Engineer: The target is a DUF2703 domain-containing protein from the Terrabacteria group.

Target sequence: MEITFLYFEDCPSHEEALDRLREVLQEEGIESSIEMIRVETVEQAQDHCFVGSPTILVDGQDIISPSAGTRYGLACRVYALEDGRISPLPSREMIRRALRSALDHAHE

Starting minibinder sequence: GEEEIIDEMIEKMEEVLKEYLSPEEAEELVKKYKGALKNNIKELIEEIEEDVGNVDDEKMEKYLKWIFKNPGIIIAIFIEEEKKKNQ

Backbone model:
Amino acid sequence: MEITFLYFEDCPSHEEALDRLREVLQEEGIESSIEMIRVETVEQAQDHCFVGSPTILVDGQDIISPSAGTRYGLACRVYALEDGRISPLPSREMIRRALRSALDHAHE
Amino acid sequence: GEEEIIDEMIEKMEEVLKEYLSPEEAEELVKKYKGALKNNIKELIEEIEEDVGNVDDEKMEKYLKWIFKNPGIIIAIFIEEEKKKNQ
Repeated sequence: MEITFLYFEDCPSHEEALDRLREVLQEEGIESSIEMIRVETVEQAQDHCFVGSPTILVDGQDIISPSAGTRYGLACRVYALEDGRISPLPSREMIRRALRSALDHAHE
Repeated sequence: GEEEIIDEMIEKMEEVLKEYLSPEEAEELVKKYKGALKNNIKELIEEIEEDVGNVDDEKMEKYLKWIFKNPGIIIAIFIEEEKKKNQ
């Protein structure tokens, strides 16, 4: 399992999102390193298909599909929660679901 | 306050759209969907305060500016509002 954390320094939510990711990894008993990618330029954002900070990839797949019309660039991201709320952070459940889905593929 | 932040963000959204649309097109869209834009900004402010904690007005405005720098979120608001009208 490969976990990638992409962020843009000017978006303040990435530190809390990283803490949340680490907490869920510990809760799930997953011993994977996190590849940290700091996106600093528009060119880097395009190279990484970066829609905004924070972005979490599990085995190269975004844990949540980006909104329609979203472009690559230096921006802060929002996540739409299942109850209709929006948040600057992915929920623990979004992260947990993506990690569990990746574990299920490993057992096949 | 919140009302001043919302009004400032509506202006910023129009400026962002003008980078991709003519000034007339951007103004028309913002005017047509101003209510939906204000409502979505208000909800986002509430979620930020709940998730990130209490932030002053300056930090809130900066954060919203970075969120709406990507026009995809603005366009998604327009699309969602049009879906509601399609009864």

Analyst: All structures and binding changes here are predictions, not measurements.

Engineer: The first candidate is V52->F, in binder helix 2, where valine only grazes target P88. How does it bind compared with the starting design?

Analyst: It is predicted to bind more tightly and becomes the baseline. F52 rests against target S13 and P88, and binder E47 gains contact with target S87. The ring probably fills space that valine cannot reach.

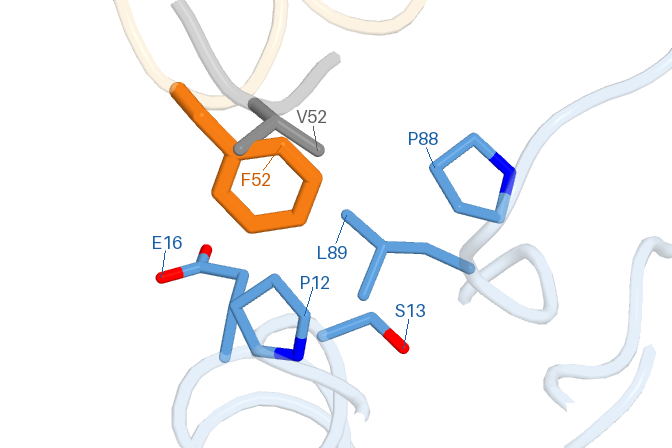
V52->F near target S13 and P88, with the old side chain gray, the new one orange and target residues blue. Dashes in these pictures mark polar contacts in a single prediction; the text follows the consensus of the predictions, so the two can differ.

Engineer: Binder G72, in helix 4, brushes the target loop from S67 to T70. Does G72->Y gain affinity?

Analyst: No, predicted affinity falls, so glycine stays. The candidate has no reliable pose, but there may be too little room for a ring beside that loop.

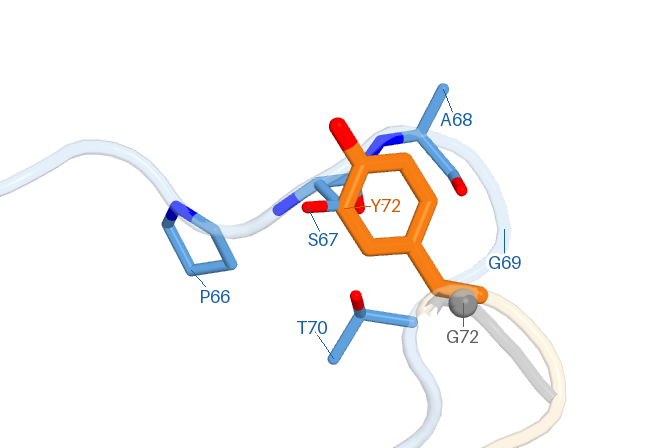
G72->Y laid onto the earlier design's pose, beside target P66 to T70.

Engineer: In helix 3, binder W66 lies against target F8, D10, L74 and C76, with a backbone-to-backbone hydrogen bond to C76. Any benefit from W66->V?

Analyst: None. It is a large predicted liability, and W66 stays. No dependable pose emerges. Short, branched valine probably covers too little of this patch, and it also suits helices poorly.

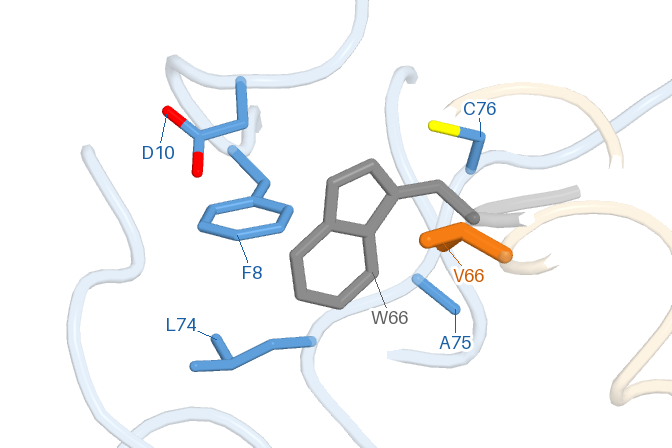
W66->V beside target F8, D10, L74 and C76.

Engineer: The next candidate pairs W66->L, at that same patch, with I73->V in helix 4, where isoleucine touches target V78 and I86. Is binding diminished?

Analyst: No, modelled binding is enhanced, and both mutations enter the baseline. L66 retains the packing and backbone bond with target C76, while V73 keeps only target V78. Binder K69 gains a hydrogen bond to the target L74 backbone, and binder Y63 loses its bond to target S13. The smaller residues may let the binder settle differently, but neither can be credited alone.

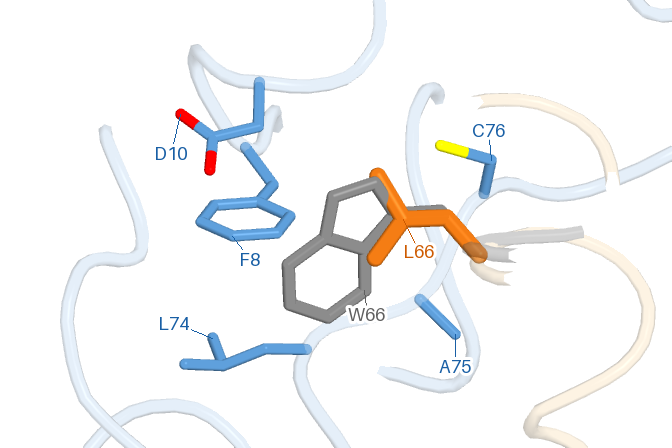
W66->L beside target F8, D10, L74 and C76.

Engineer: Does L66->Q, replacing the leucine now against target C76, reduce affinity?

Analyst: Yes, computed affinity seems to decrease, so L66 stays. Glutamine keeps both interactions with target C76, and binder Y63 even regains its bond to target S13. The contacts don't explain the loss, though the site may prefer a nonpolar side chain.

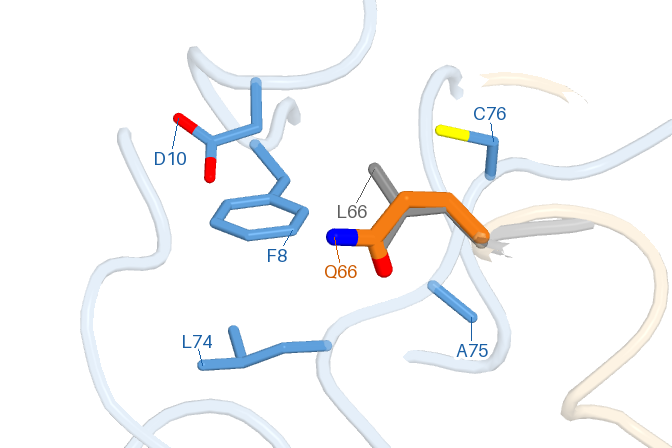
L66->Q beside target F8, D10 and C76.

Engineer: Binder K69, in helix 3, hydrogen-bonds to the target L74 backbone. What is your best estimate for K69->Y?

Analyst: It weakens binding, by this prediction, and is dropped. Tyrosine finds no lasting contact. Binder L44 and I67 also lose target V78, and binder D51 loses target L89. Lysine's flexible reach to the backbone may help seat the wider interface.

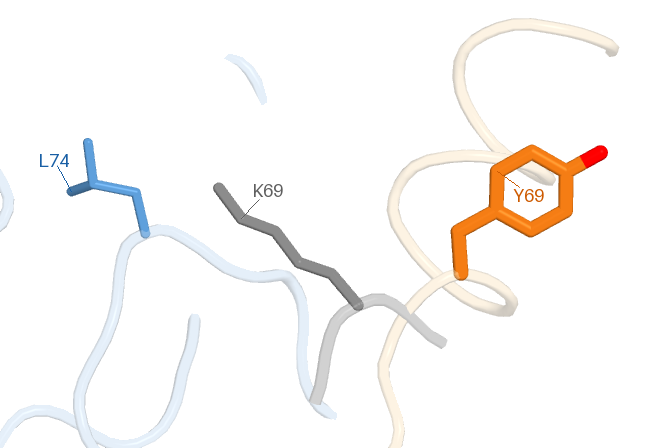
K69->Y beside target L74.

Engineer: Binder L44, in helix 2, touches target V78 and I86. How does L44->V compare with the baseline?

Analyst: It is expected to bind more weakly, so leucine remains. Valine keeps target I86 but loses V78, probably because it is too short to span both.

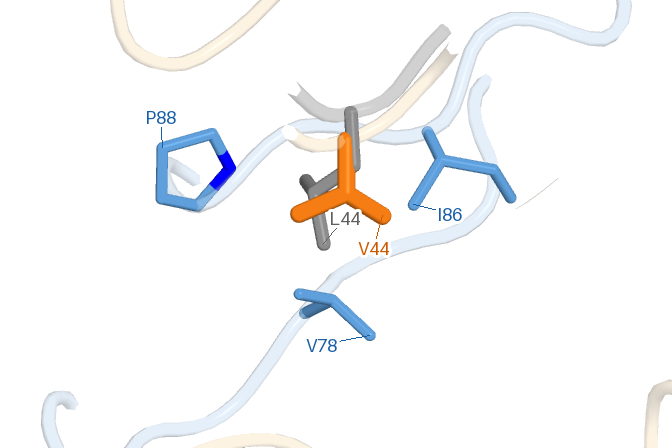
L44->V near target V78, I86 and P88.

Engineer: E47->S replaces a helix 2 glutamate that forms a salt bridge with target R85. It comes with V55->M, at a binder loop position without steady target contact. Does the pair improve affinity?

Analyst: No, predicted affinity is about unchanged, and neither is kept. S47 only skims target I86, S87 and P88, while M55 grazes target P12. The salt bridge may be dispensable here, or methionine may offset its loss.

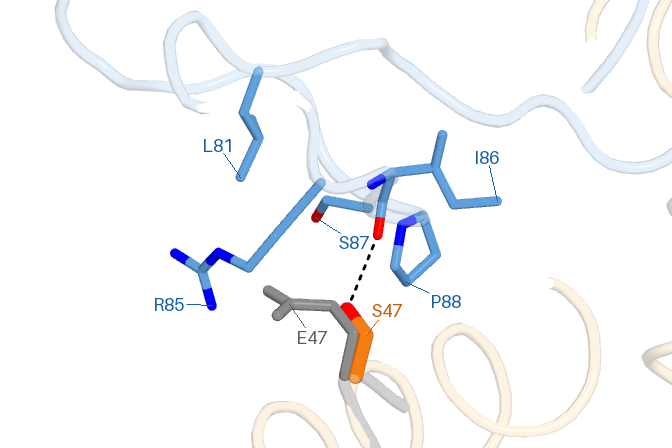
E47->S near target R85, I86, S87 and P88.

Engineer: Binder I67, in helix 3, sits against target C76 and V78. Any benefit from I67->N?

Analyst: None. Predicted binding is far worse, so I67 stays. The candidate cannot be placed with confidence. A polar amide is probably a poor match for this hydrophobic surface.

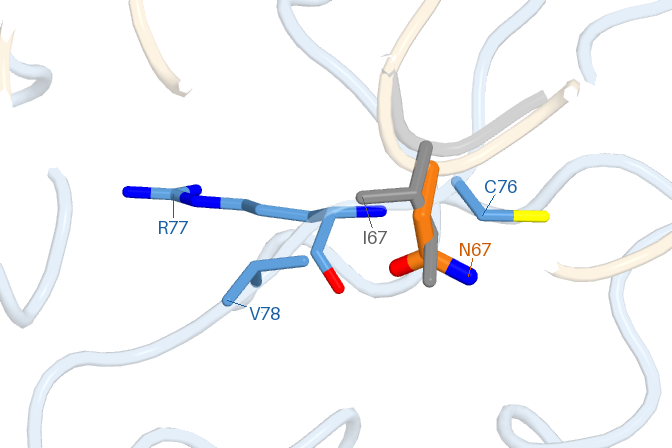
I67->N near target C76, R77 and V78.

Engineer: Back at binder L66, which packs against target C76 and bonds to its backbone, does L66->S diminish binding?

Analyst: Yes, sharply in the prediction, and leucine is retained. There is no trustworthy pose. Together with valine and glutamine, serine suggests that this position needs both reach and hydrophobic bulk, which leucine and tryptophan supply.

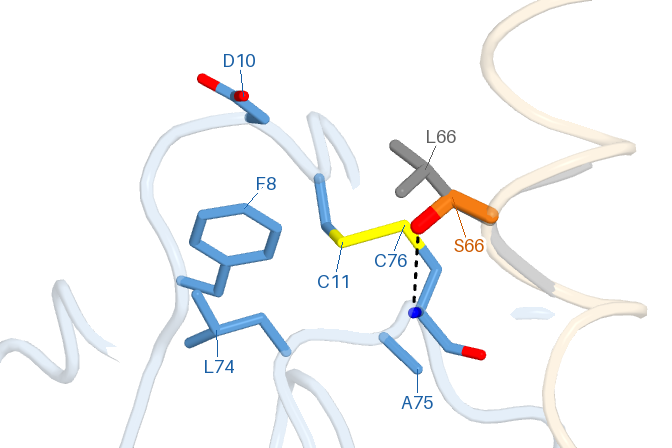
L66->S beside target F8, D10, C11 and C76.

Engineer: Binder A76, in helix 4, just reaches target S67. Does A76->L reduce affinity?

Analyst: No, computed affinity seems to increase, making this the baseline. Leucine meets target S67, A80 and I86, plausibly filling a gap. Binder E47 adds a hydrogen bond to target S87 and contact with P88, and binder E80 reaches target A80, although binder L44 loses target V78.

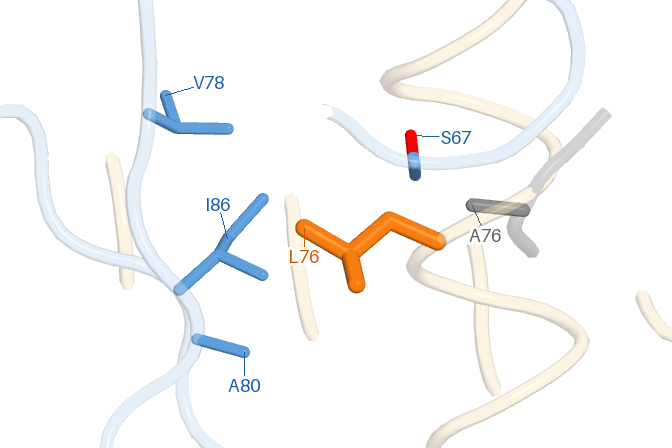
A76->L among target S67, V78, A80 and I86.

Engineer: Binder loop residue N70 touches target T70 and hydrogen-bonds to the backbones of target V51 and R71. Would N70->D strengthen, weaken or preserve binding?

Analyst: It roughly preserves it, by this prediction, so the baseline stands. Aspartate keeps the target T70 and R71 interactions, which suggests that the lost bond to V51 matters little.

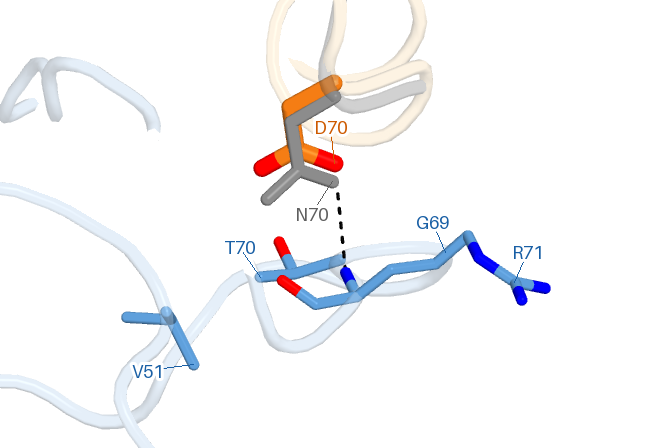
N70->D near target V51, T70 and R71.

Engineer: The backbone of binder G72 now hydrogen-bonds to target S67 and to the target G69 backbone. How does G72->V compare with the baseline?

Analyst: It is predicted to bind far more weakly and is dropped. Valine loses both bonds and only brushes the loop. Binder L44, K69 and N70 also lose packing with target P88, A75 and T70, respectively. As with tyrosine, a side chain here probably blocks close approach.

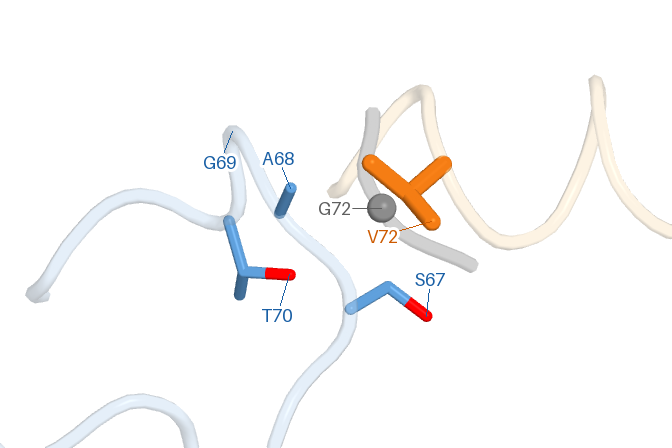
G72->V beside target S67, A68, G69 and T70.

Engineer: Binder E47 now has its salt bridge to target R85, a hydrogen bond to S87, and packing against S87 and P88. Is E47->N a gain in affinity?

Analyst: No, predicted affinity drops steeply, so E47 stays. Asparagine makes only a hydrogen bond to the target I86 backbone. Losing the salt bridge may not be the whole reason, since serine is tolerated in the earlier pair. That candidate also carries M55, however, and comes from a baseline where glutamate does less.

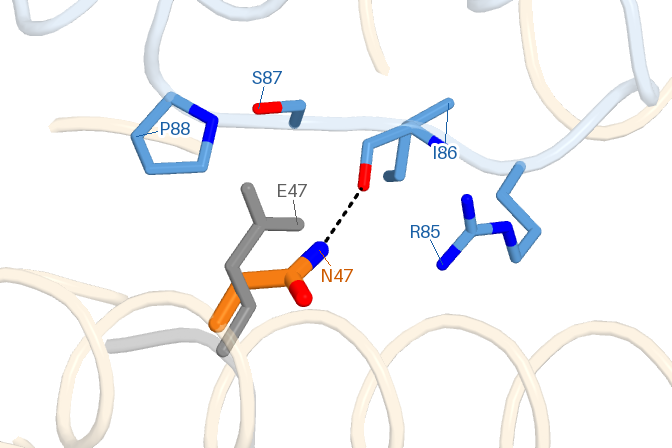
E47->N near target R85, I86, S87 and P88.

Engineer: Binder E80, in helix 4, leans on target A80. Any benefit from E80->L?

Analyst: Yes, a predicted benefit, and it joins the baseline. Leucine touches the same alanine, while binder L76 loses target I86. No added contact explains the gain, but a nonpolar side chain may suit alanine's methyl group better than a charged one.

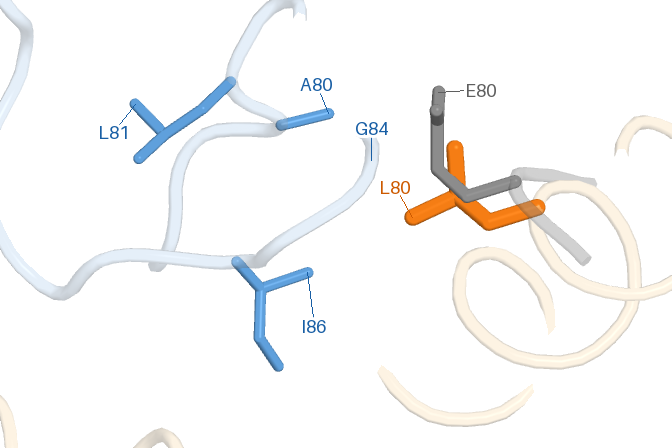
E80->L near target A80, L81, G84 and I86.

Engineer: Does I67->M, replacing the helix 3 isoleucine against target C76 and V78, diminish binding?

Analyst: Yes, modelled binding is diminished, and isoleucine stays. Methionine keeps both contacts and adds target P12, while binder N40 and K62 reach target I86 and D10, respectively. However, binder D51 loses target L89, binder Y63 loses target C76, and binder N70 loses its bond to target V51. The longer chain may unsettle its neighbors, so shape seems to matter as well as hydrophobicity.

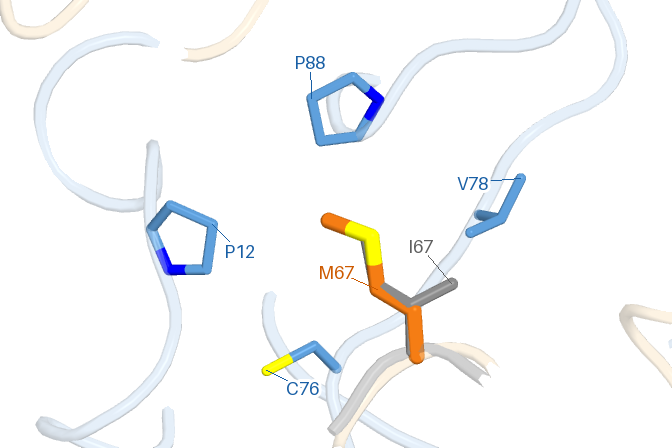
I67->M near target P12, C76 and V78.

Engineer: Which design is best overall?

Analyst: The one carrying V52->F, W66->L, I73->V, A76->L and E80->L. It is predicted to bind far better than the start, with a confidently modelled interface.

Its sequence: GEEEIIDEMIEKMEEVLKEYLSPEEAEELVKKYKGALKNNIKELIEEIEEDFGNVDDEKMEKYLKLIFKNPGVIILIFILEEKKKNQ

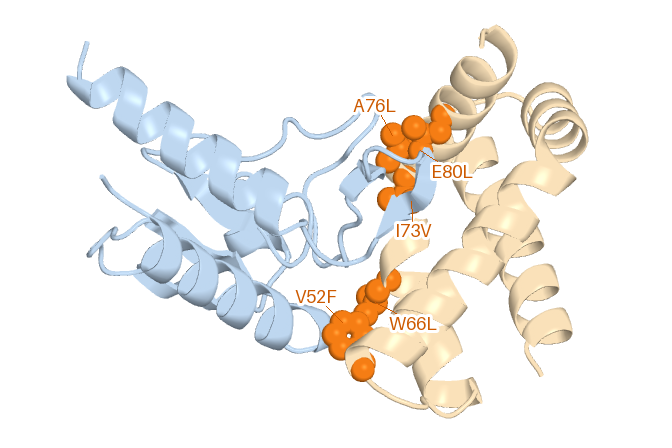
The whole final complex, with the target pale blue, the binder pale orange and side chains that differ from the start as orange spheres.

Engineer: What does this target want from a binder?

Analyst: The predictions favor well-fitted hydrophobic side chains. In helix 2, binder F52 covers target P12, S13 and L89, and binder L44 meets target I86. In helix 3, binder L66 lies against target F8, D10 and C76, and binder I67 against target C76 and V78. In helix 4, binder L76 and L80 share target A80, while binder V73, favored only as part of a pair, touches target V78.

They also favor keeping particular polar contacts: binder E47 with target R85 and S87, binder K69 with the target L74 backbone, and the backbone of binder G72 with target S67 and G69. Binder position 70 accepts asparagine or aspartate.

On the binder, they argue against short or polar residues at 66, asparagine or methionine at 67, valine at 44, asparagine at 47, tyrosine at 69 and added bulk at 72.